Biochemist: A glutamate sits on a strand, right beside a stretch of greasy side chains, in our target, the Beta-lactamase-inhibitor-like PepSY-like domain-containing protein from Eubacteriales.

The target reads: MSIKKFLFTGITTCLIASSTIPIFASAPQVDLNNPLSISFVLDQLEDKLEKSSDKQYKIDWDFEIIYNNGKVLVVIEYDKEDAKAFKKLTKADLEKLVTAIATEITTTLGKQDIPIQGIIIEDDAAQPTHQFSYNNGKLDIK

The starting minibinder, 81 residues long, reads: SDQIEIILRIYRRVKRALLMRKFLLADDNDDDDDDDEIESLVDEFLEAIDEYFKAKNGKGKDRTFRRIFLIYLRIIRKIIQ

Folding the sequences together gives this model.
Amino acid sequence: MSIKKFLFTGITTCLIASSTIPIFASAPQVDLNNPLSISFVLDQLEDKLEKSSDKQYKIDWDFEIIYNNGKVLVVIEYDKEDAKAFKKLTKADLEKLVTAIATEITTTLGKQDIPIQGIIIEDDAAQPTHQFSYNNGKLDIK
Amino acid sequence: SDQIEIILRIYRRVKRALLMRKFLLADDNDDDDDDDEIESLVDEFLEAIDEYFKAKNGKGKDRTFRRIFLIYLRIIRKIIQ
């Protein structure tokens, strides 16, 4: 991850209130050699996935998706108020959630073989509930 | 205010970066000197946030806000090298 990706993500959110945002007419238009393009696309994808996943699971999710040195890092966070709902999810439910996120990432970036690693964690917890990897369609959740 | 919202967002980003470092980047981060530096930067970060909320006027808040943002950039640069 570059400093420009980070600045663009954080500062872009502030500047949206005071500046014109480029409108992308069609997706995906990702240049994998341009860290700012990747950062912007992944931030939009986070918002999309949070809205759809919140609705599907009735859990307030917060996702962080970062492209770093040829791989994608993911944090899937849920609020402690939703801990009971989260605990009712089966392993199959978690596999569906992670697969949906992973396939949207690979489709959006246009690269099916990009390795993805991530965690699922309760807000403010010191330890994740699960760790996962997704590579070439193979999912592993621990 | 806008500054408070930005501080909260920056705080969450630092927390998530630390989680990524601990659980996803562990194989790439085997330098104990980096751990000490990151811990010191996080301490500075939290101190600067405390100073922001203790500042009594807008000029003091603007100064501490800039310090918070600069420390945040140092933390992210160190974690995501």
């Amino acid at each position: 991850m570059s400093i420009k990706k980070f600045l663009f993500t954080g500062i872009t959110t502030c500047l949206i209130a005071s500046s014109t945002i480029p409108i992308f007419a069609s997706a995906p238009q990702v240049d994998l050699n341009n860290p700012l393009s990747i950062s912007f696309v992944l931030d939009q994808l986070e918002d999309k996935l949070e809205k759809s996943s919140d609705k599907q699971y009735k859990i307030d999710w917060d996702f962080e998706i970062i492209y770093n040195n040829g791989k994608v890092l993911v944090v899937i966070e849920y609020d402690k108020e939703d801990a009971k709902a989260f605990k009712k999810l089966t392993k199959a439910d978690l596999e569906k959630l992670v697969t949906a996120i992973a396939t949207e990432i690979t489709t959006t970036l246009g690269k099916q073989d990009i390795p993805i690693q991530g965690i699922i964690i309760e807000d403010d917890a010191a330890q994740p509930t699960h760790q996962f990897s997704y590579n070439n369609g193979k999912l592993d959740i621990k | 205010s806008d500054q408070i919202e930005i501080i909260l967002r920056i705080y969450r980003r630092v927390k998530r970066a630390l989680l990524m470092r601990k659980f996803l980047l562990a194989d790439d981060n085997d330098d104990d000197d980096d751990d000490d530096e990151i811990e010191s930067l996080v301490d500075e970060f939290l101190e600067a946030i405390d100073e922001y909320f203790k500042a009594k006027n807008g000029k003091g808040k603007d100064r501490t806000f800039r310090r918070i943002f600069l420390i945040y950039l140092r933390i992210i640069r160190k974690i995501i090298q």

Structural biologist: That is the target's Glu64. Nothing here has been assayed, so every structure and every effect on binding is a model's prediction.

Biochemist: The first trial gives the binder R13K and I79A. What happens?

Structural biologist: Predicted affinity is higher, and this becomes the reference. In helix 1, Arg13 lies against the target's Glu64 and forms a salt bridge with it. In a shifted pose, Lys13 pairs with both Glu64 and Asp43, which may suit this acidic patch better. Position 79, in helix 3, makes no lasting contact either way, though its contribution can't be separated.

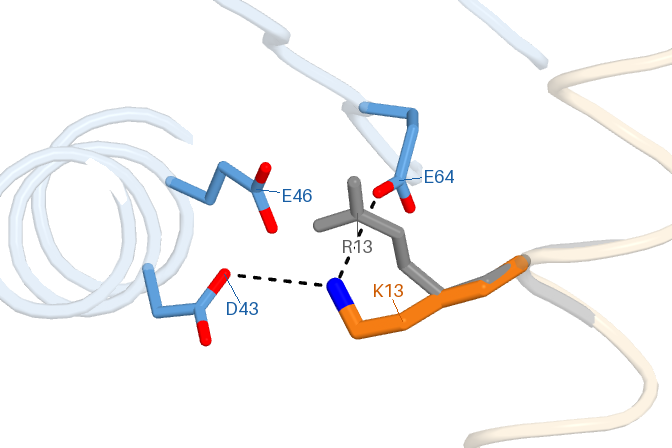
R13K beside target Asp43, Glu46 and Glu64, with the old binder overlaid on the new pose, the old side chain gray, the new one orange and target residues blue. In every panel, a dashed line is a polar contact in that particular model; only those that persist from model to model count as bonds in the text.

Biochemist: What about L18V with F23N, both in helix 1?

Structural biologist: They are predicted to diminish binding, so the reference stays. Phe23 rests on the target's Ile119, Gln127 and Pro128, with a backbone hydrogen bond to Gln131. Small, polar Asn23 keeps only Pro128, and the binder docks differently. Position 18 makes no steady contact, so I suspect the missing ring.

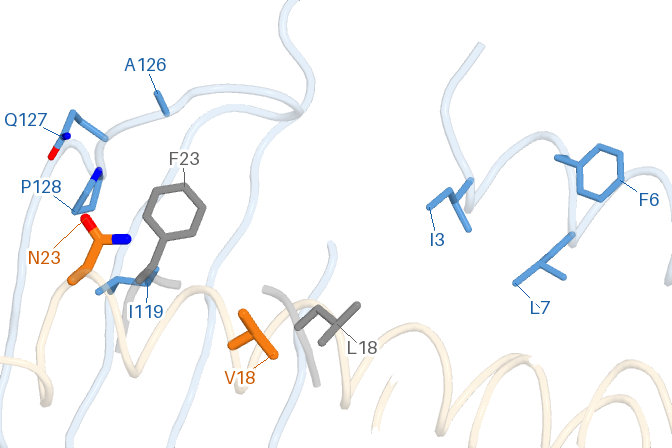
F23N and L18V with target Ile3, Phe6, Leu7, Ile119 and Ala126 to Pro128.

Biochemist: And M20L with I80F?

Structural biologist: This pair is predicted to stabilize the complex and carries forward. Leu20, in helix 1, keeps methionine's contacts with target Leu73, Val74 and Val75, trading Glu64 and Ile66 for Gly118 and Ile119. A branched hydrocarbon plausibly suits those greasy strands. Phe80, in helix 3, keeps target Leu73 but leaves Asn68. As the pose shifts, binder Arg9 gains salt bridges to Glu46 and Asp47, while Lys15 loses those to Asp123 and Asp124, and Arg16 its bridge to Asp62.

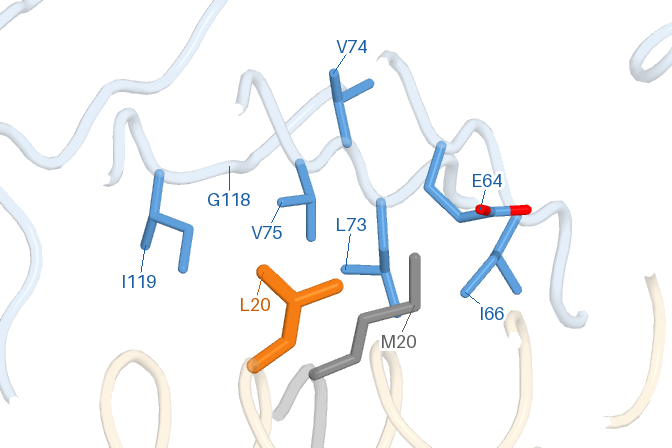
M20L among target Glu64, Ile66, Leu73 to Val75, Gly118 and Ile119.

Biochemist: How do F23R and F80W fare?

Structural biologist: Predicted affinity is far lower, and both are dropped. The model can't place the binder reliably, so there are no new contacts to read. Arginine may fit poorly where Phe23 meets the target's Ile119 and Pro128, or tryptophan may be too bulky against its Leu73.

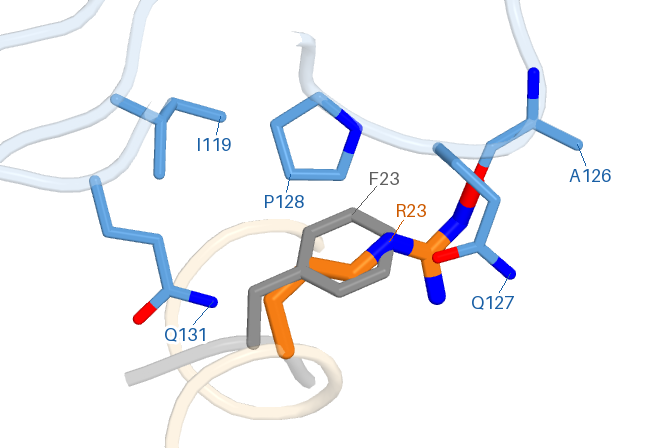
F23R near target Ile119, Ala126 to Pro128 and Gln131.

Biochemist: Suppose we take L24E and D35L.

Structural biologist: That is predicted to be deleterious, and we keep the reference. Leu24, in helix 1, covers target Gln117, Gly118, Ile119 and Gln131. Glutamate loses them all, perhaps because burying its charge is costly. In helix 2, Leu35 also gives up Asp35's contact with target Ile3.

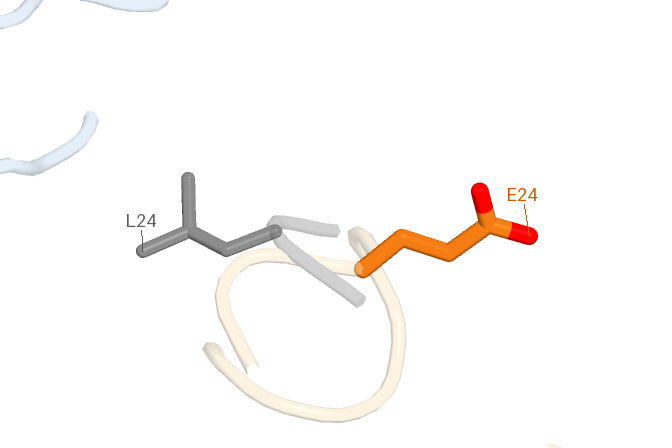
L24E, with the old binder overlaid on the new pose and no target residue near enough to draw.

Biochemist: What do F23H and I76V do?

Structural biologist: They are predicted to boost binding, giving a new reference. His23 keeps a flat ring against target Ile119, Gln127 and Pro128, and its polar side chain adds a hydrogen bond to the backbone of Ala126. Val76, in helix 3, touches target Ile66 and Asn68 just as isoleucine does. Either mutation could be responsible.

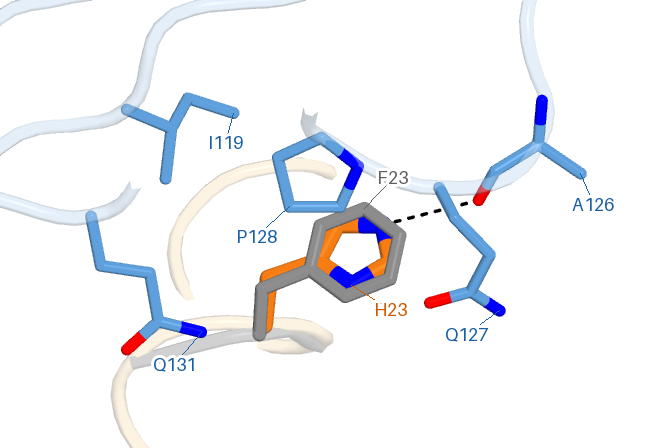
F23H with target Ile119, Ala126 to Pro128 and Gln131.

Biochemist: Then K15R with A17D, in helix 1?

Structural biologist: They are predicted to destabilize the complex severely, so neither stays. In the reference, Lys15 lies on target Phe6 and Leu7 and hydrogen-bonds to Thr9's backbone, while Ala17 grazes Ile66. The variant has no dependable pose. Aspartate beside a greasy residue on an acidic face seems the likelier problem, but that is an inference.

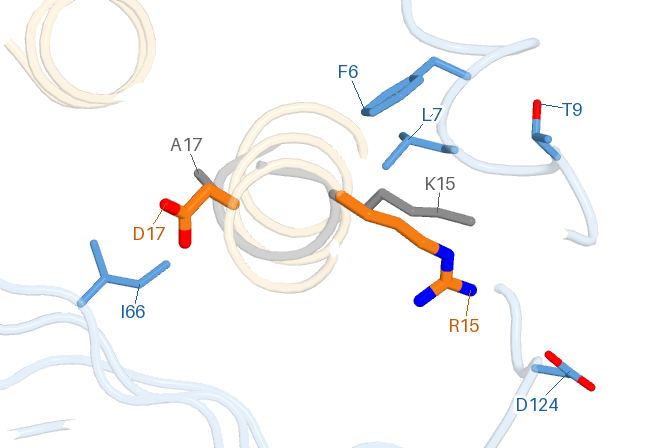
K15R and A17D, overlaid on the earlier pose, with target Phe6, Leu7, Thr9, Ile66 and Asp124.

Biochemist: What of I7V and R16A, in the same helix?

Structural biologist: The pair is predicted to be beneficial and becomes the reference. Position 7 stays clear of the target. Arg16 lies on target Glu64 and Val75 and pairs with Glu77, whereas Ala16 touches only Glu64. The pose shifts, and binder Arg12 loses its bridge to Asp62. Lost contacts don't explain a gain, though a small side chain might let the helix settle more comfortably.

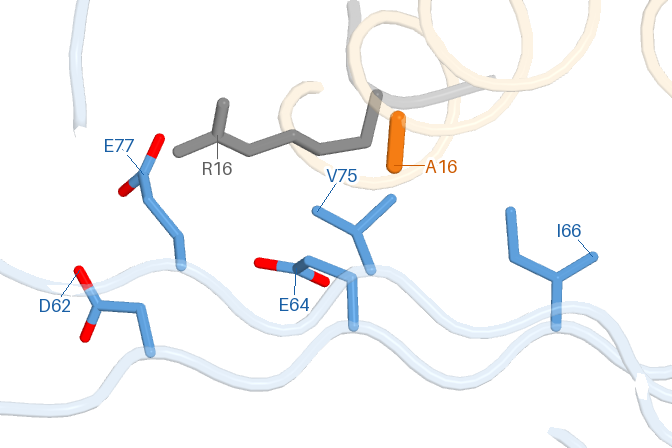
R16A facing target Asp62, Glu64, Ile66, Val75 and Glu77.

Biochemist: Where do R9Y and R12K lead?

Structural biologist: To lower predicted affinity, so we leave them. On helix 1, Tyr9 touches target Ile3 and Asp43 but cannot replace arginine's salt bridges to Glu46 and Asp47. Lys12 keeps the Glu64 bridge and adds Asp62, while the shifted binder's Lys13 loses Asp43. The missing charge at 9 is a plausible cause.

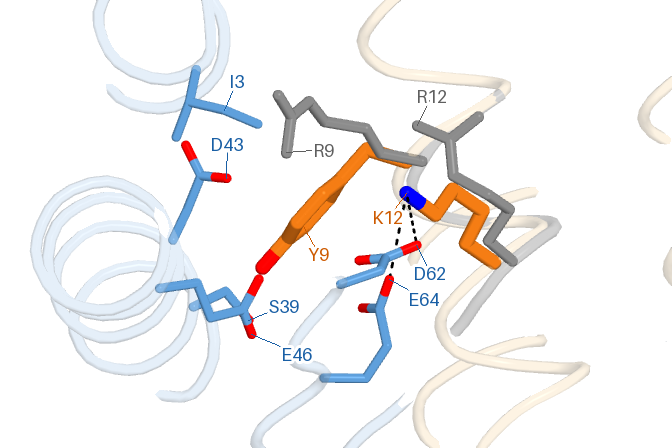
R9Y and R12K, with the old binder overlaid on the new pose, near target Ile3, Ser39, Asp43, Glu46, Asp62 and Glu64.

Biochemist: And L8I with H23F?

Structural biologist: Together they are predicted to be neutral, leaving the reference unchanged. The pose shifts, and Ile8, in helix 1, picks up target Ile16. Phe23 keeps histidine's packing without the bond to Ala126. The ring may matter more than that bond, unless Ile8 compensates.

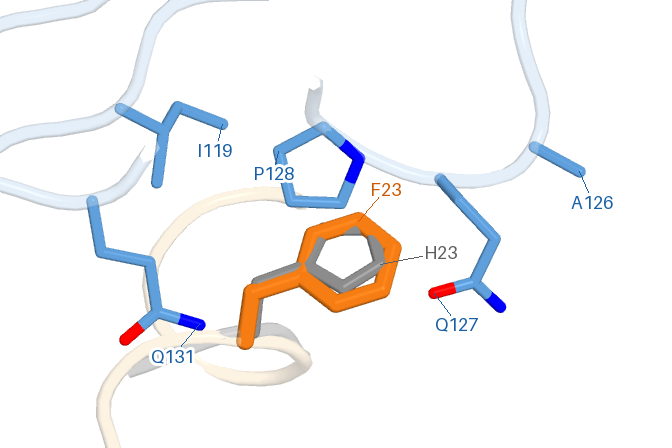
H23F against target Ile119, Ala126 to Pro128 and Gln131.

Biochemist: What about S1N and D2I, at the binder's N terminus?

Structural biologist: Predicted affinity is about the same, and they aren't adopted. Neither position holds on to the target before or after, and contacts gained elsewhere as the pose shifts bring no evident benefit.

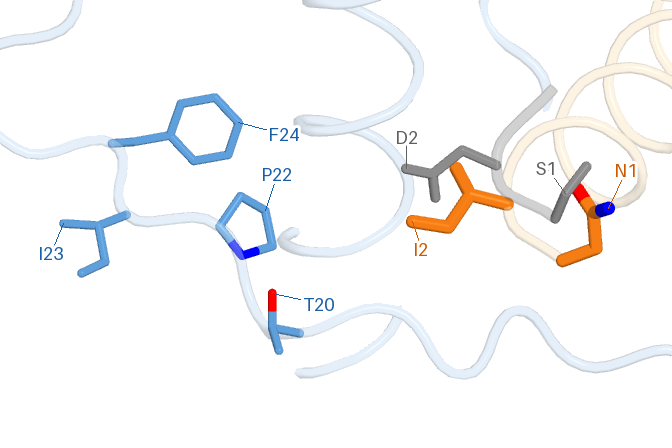
S1N and D2I with target Thr20 and Pro22 to Phe24.

Biochemist: How about Y11L with F80Y?

Structural biologist: They are predicted to diminish binding sharply and are discarded. Leu11, in helix 1, loses tyrosine's glancing contact with target Leu7, while Tyr80 still meets target Leu73 in a shifted pose. Those small changes don't account for so large a drop.

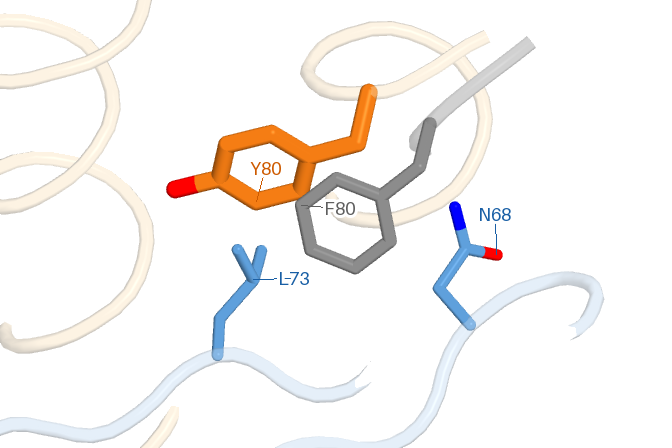
F80Y beside target Asn68 and Leu73.

Biochemist: What comes of L20N and I49W?

Structural biologist: They are predicted to be strongly deleterious, so the reference stands. Asn20 loses leucine's whole footprint on target Leu73, Val74, Val75 and Ile119. The binder adopts another pose, in which helix 2's Trp49 reaches Leu73 and Ile119, where Ile49 has no steady contact. A polar amide probably cannot anchor that greasy patch.

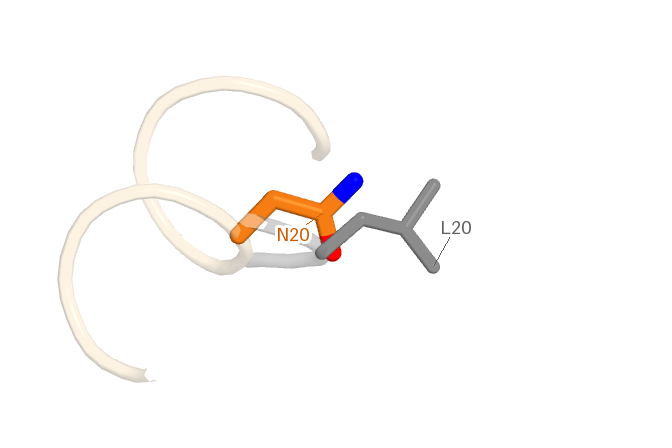
L20N, with the old binder overlaid on the new pose and no target residue within drawing range.

Biochemist: And K15E with D27P, both in helix 1?

Structural biologist: Their effect is predicted to be neutral, and the reference is retained. Glu15 loses lysine's contact with target Leu7, the pose shifts, and position 27 remains off the interface. Since even charge reversal is tolerated here, Lys15 seems dispensable.

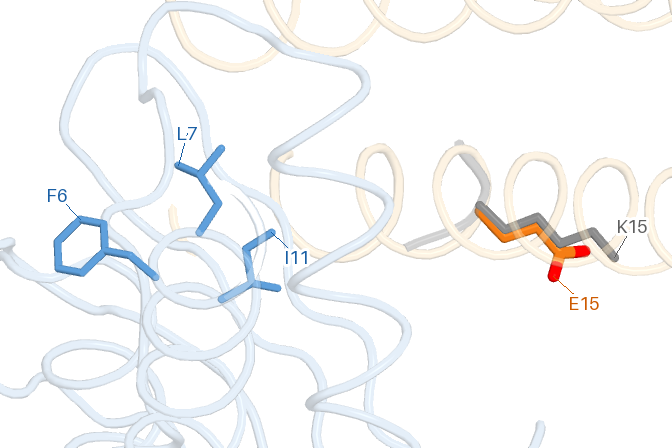
K15E near target Phe6, Leu7 and Ile11.

Biochemist: What follows from L19A and V76Y?

Structural biologist: Predicted affinity is much lower, so neither is kept. Leu19, in helix 1, spans target Ile119 and Ile121, but alanine only brushes Ile119. Tyr76 keeps Ile66 and loses Asn68, and the binder's Phe69 slips off Pro35 and Ser39. Too little bulk at 19 or too much at 76 could unseat the helices.

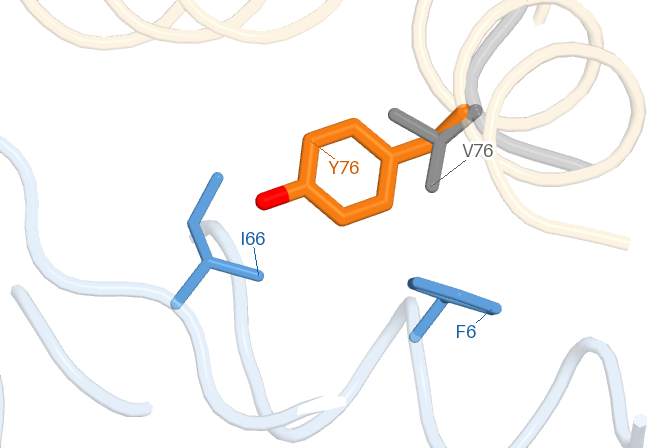
V76Y, with the old binder overlaid on the new pose, near target Phe6 and Ile66.

Biochemist: What about R9W with F69E?

Structural biologist: They are predicted to destabilize the complex greatly, and the reference holds. Trp9 touches target Ser39 and hydrogen-bonds to Asp43, but forfeits the Glu46 and Asp47 salt bridges, as tyrosine does. In helix 3, Phe69 covers target Pro35, Leu36 and Ser39, while Glu69 keeps only Leu36. Both lost charge pairing and lost greasy contact may contribute.

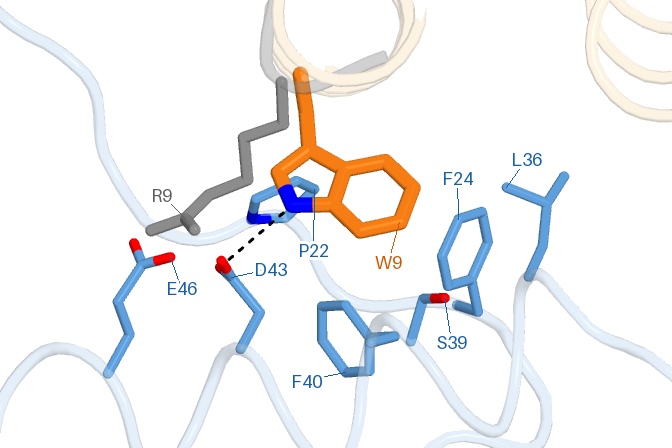
R9W with target Pro22, Phe24, Leu36, Ser39, Phe40, Asp43 and Glu46.

Biochemist: And A16H with F80Q?

Structural biologist: They are predicted to diminish binding substantially and aren't carried forward. His16 adds hydrogen bonds to target Glu64 and Glu77 and touches Val75. Gln80 abandons target Leu73, bonding to Asn68 through its backbone. In the shifted pose, binder Arg9 loses Asp47 and Arg12 loses Glu64. The new hydrogen bonds apparently don't repay those losses.

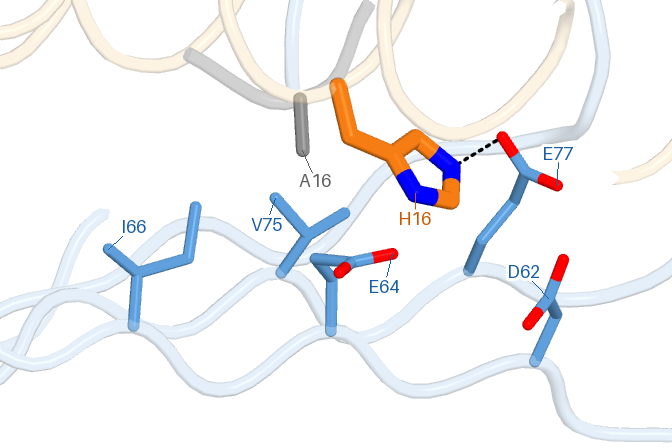
A16H facing target Asp62, Glu64, Ile66, Val75 and Glu77.

Biochemist: Which design comes out best overall?

Structural biologist: The reference from the eighth trial, carrying I7V, R13K, R16A, M20L, F23H, I76V, I79A and I80F. Its predicted affinity is far higher than the starting design's, and the modelled interface is confident.

Its sequence is: SDQIEIVLRIYRKVKAALLLRKHLLADDNDDDDDDDEIESLVDEFLEAIDEYFKAKNGKGKDRTFRRIFLIYLRIVRKAFQ

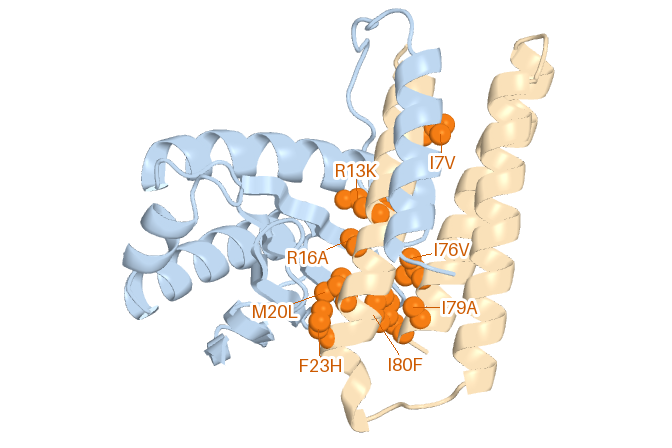
The whole final complex, with the target pale blue, the binder pale orange and side chains that differ from the start as orange spheres.

Biochemist: So what does this target want from a binder?

Structural biologist: The predictions favor positive charges at binder positions 9, 12 and 13, facing the target's Asp43, Glu46, Asp47 and Glu64. Further along helix 1, they favor a small residue at 16, leucines at 19, 20 and 24 over the strands around target Leu73 and Ile119, and histidine or phenylalanine at 23 against Pro128. Helix 3 supplies greasy support, with Phe69 on target Pro35 and Leu36, Val76 on Ile66, and Phe80 on Leu73.

The mutations come in pairs, so single-position lessons are tentative. Still, the predictions argue against aromatics at 9, acids at 17, 24 or 69, alanine at 19, asparagine at 20 or 23, arginine at 23, tyrosine at 76, and tryptophan, tyrosine or glutamine at 80.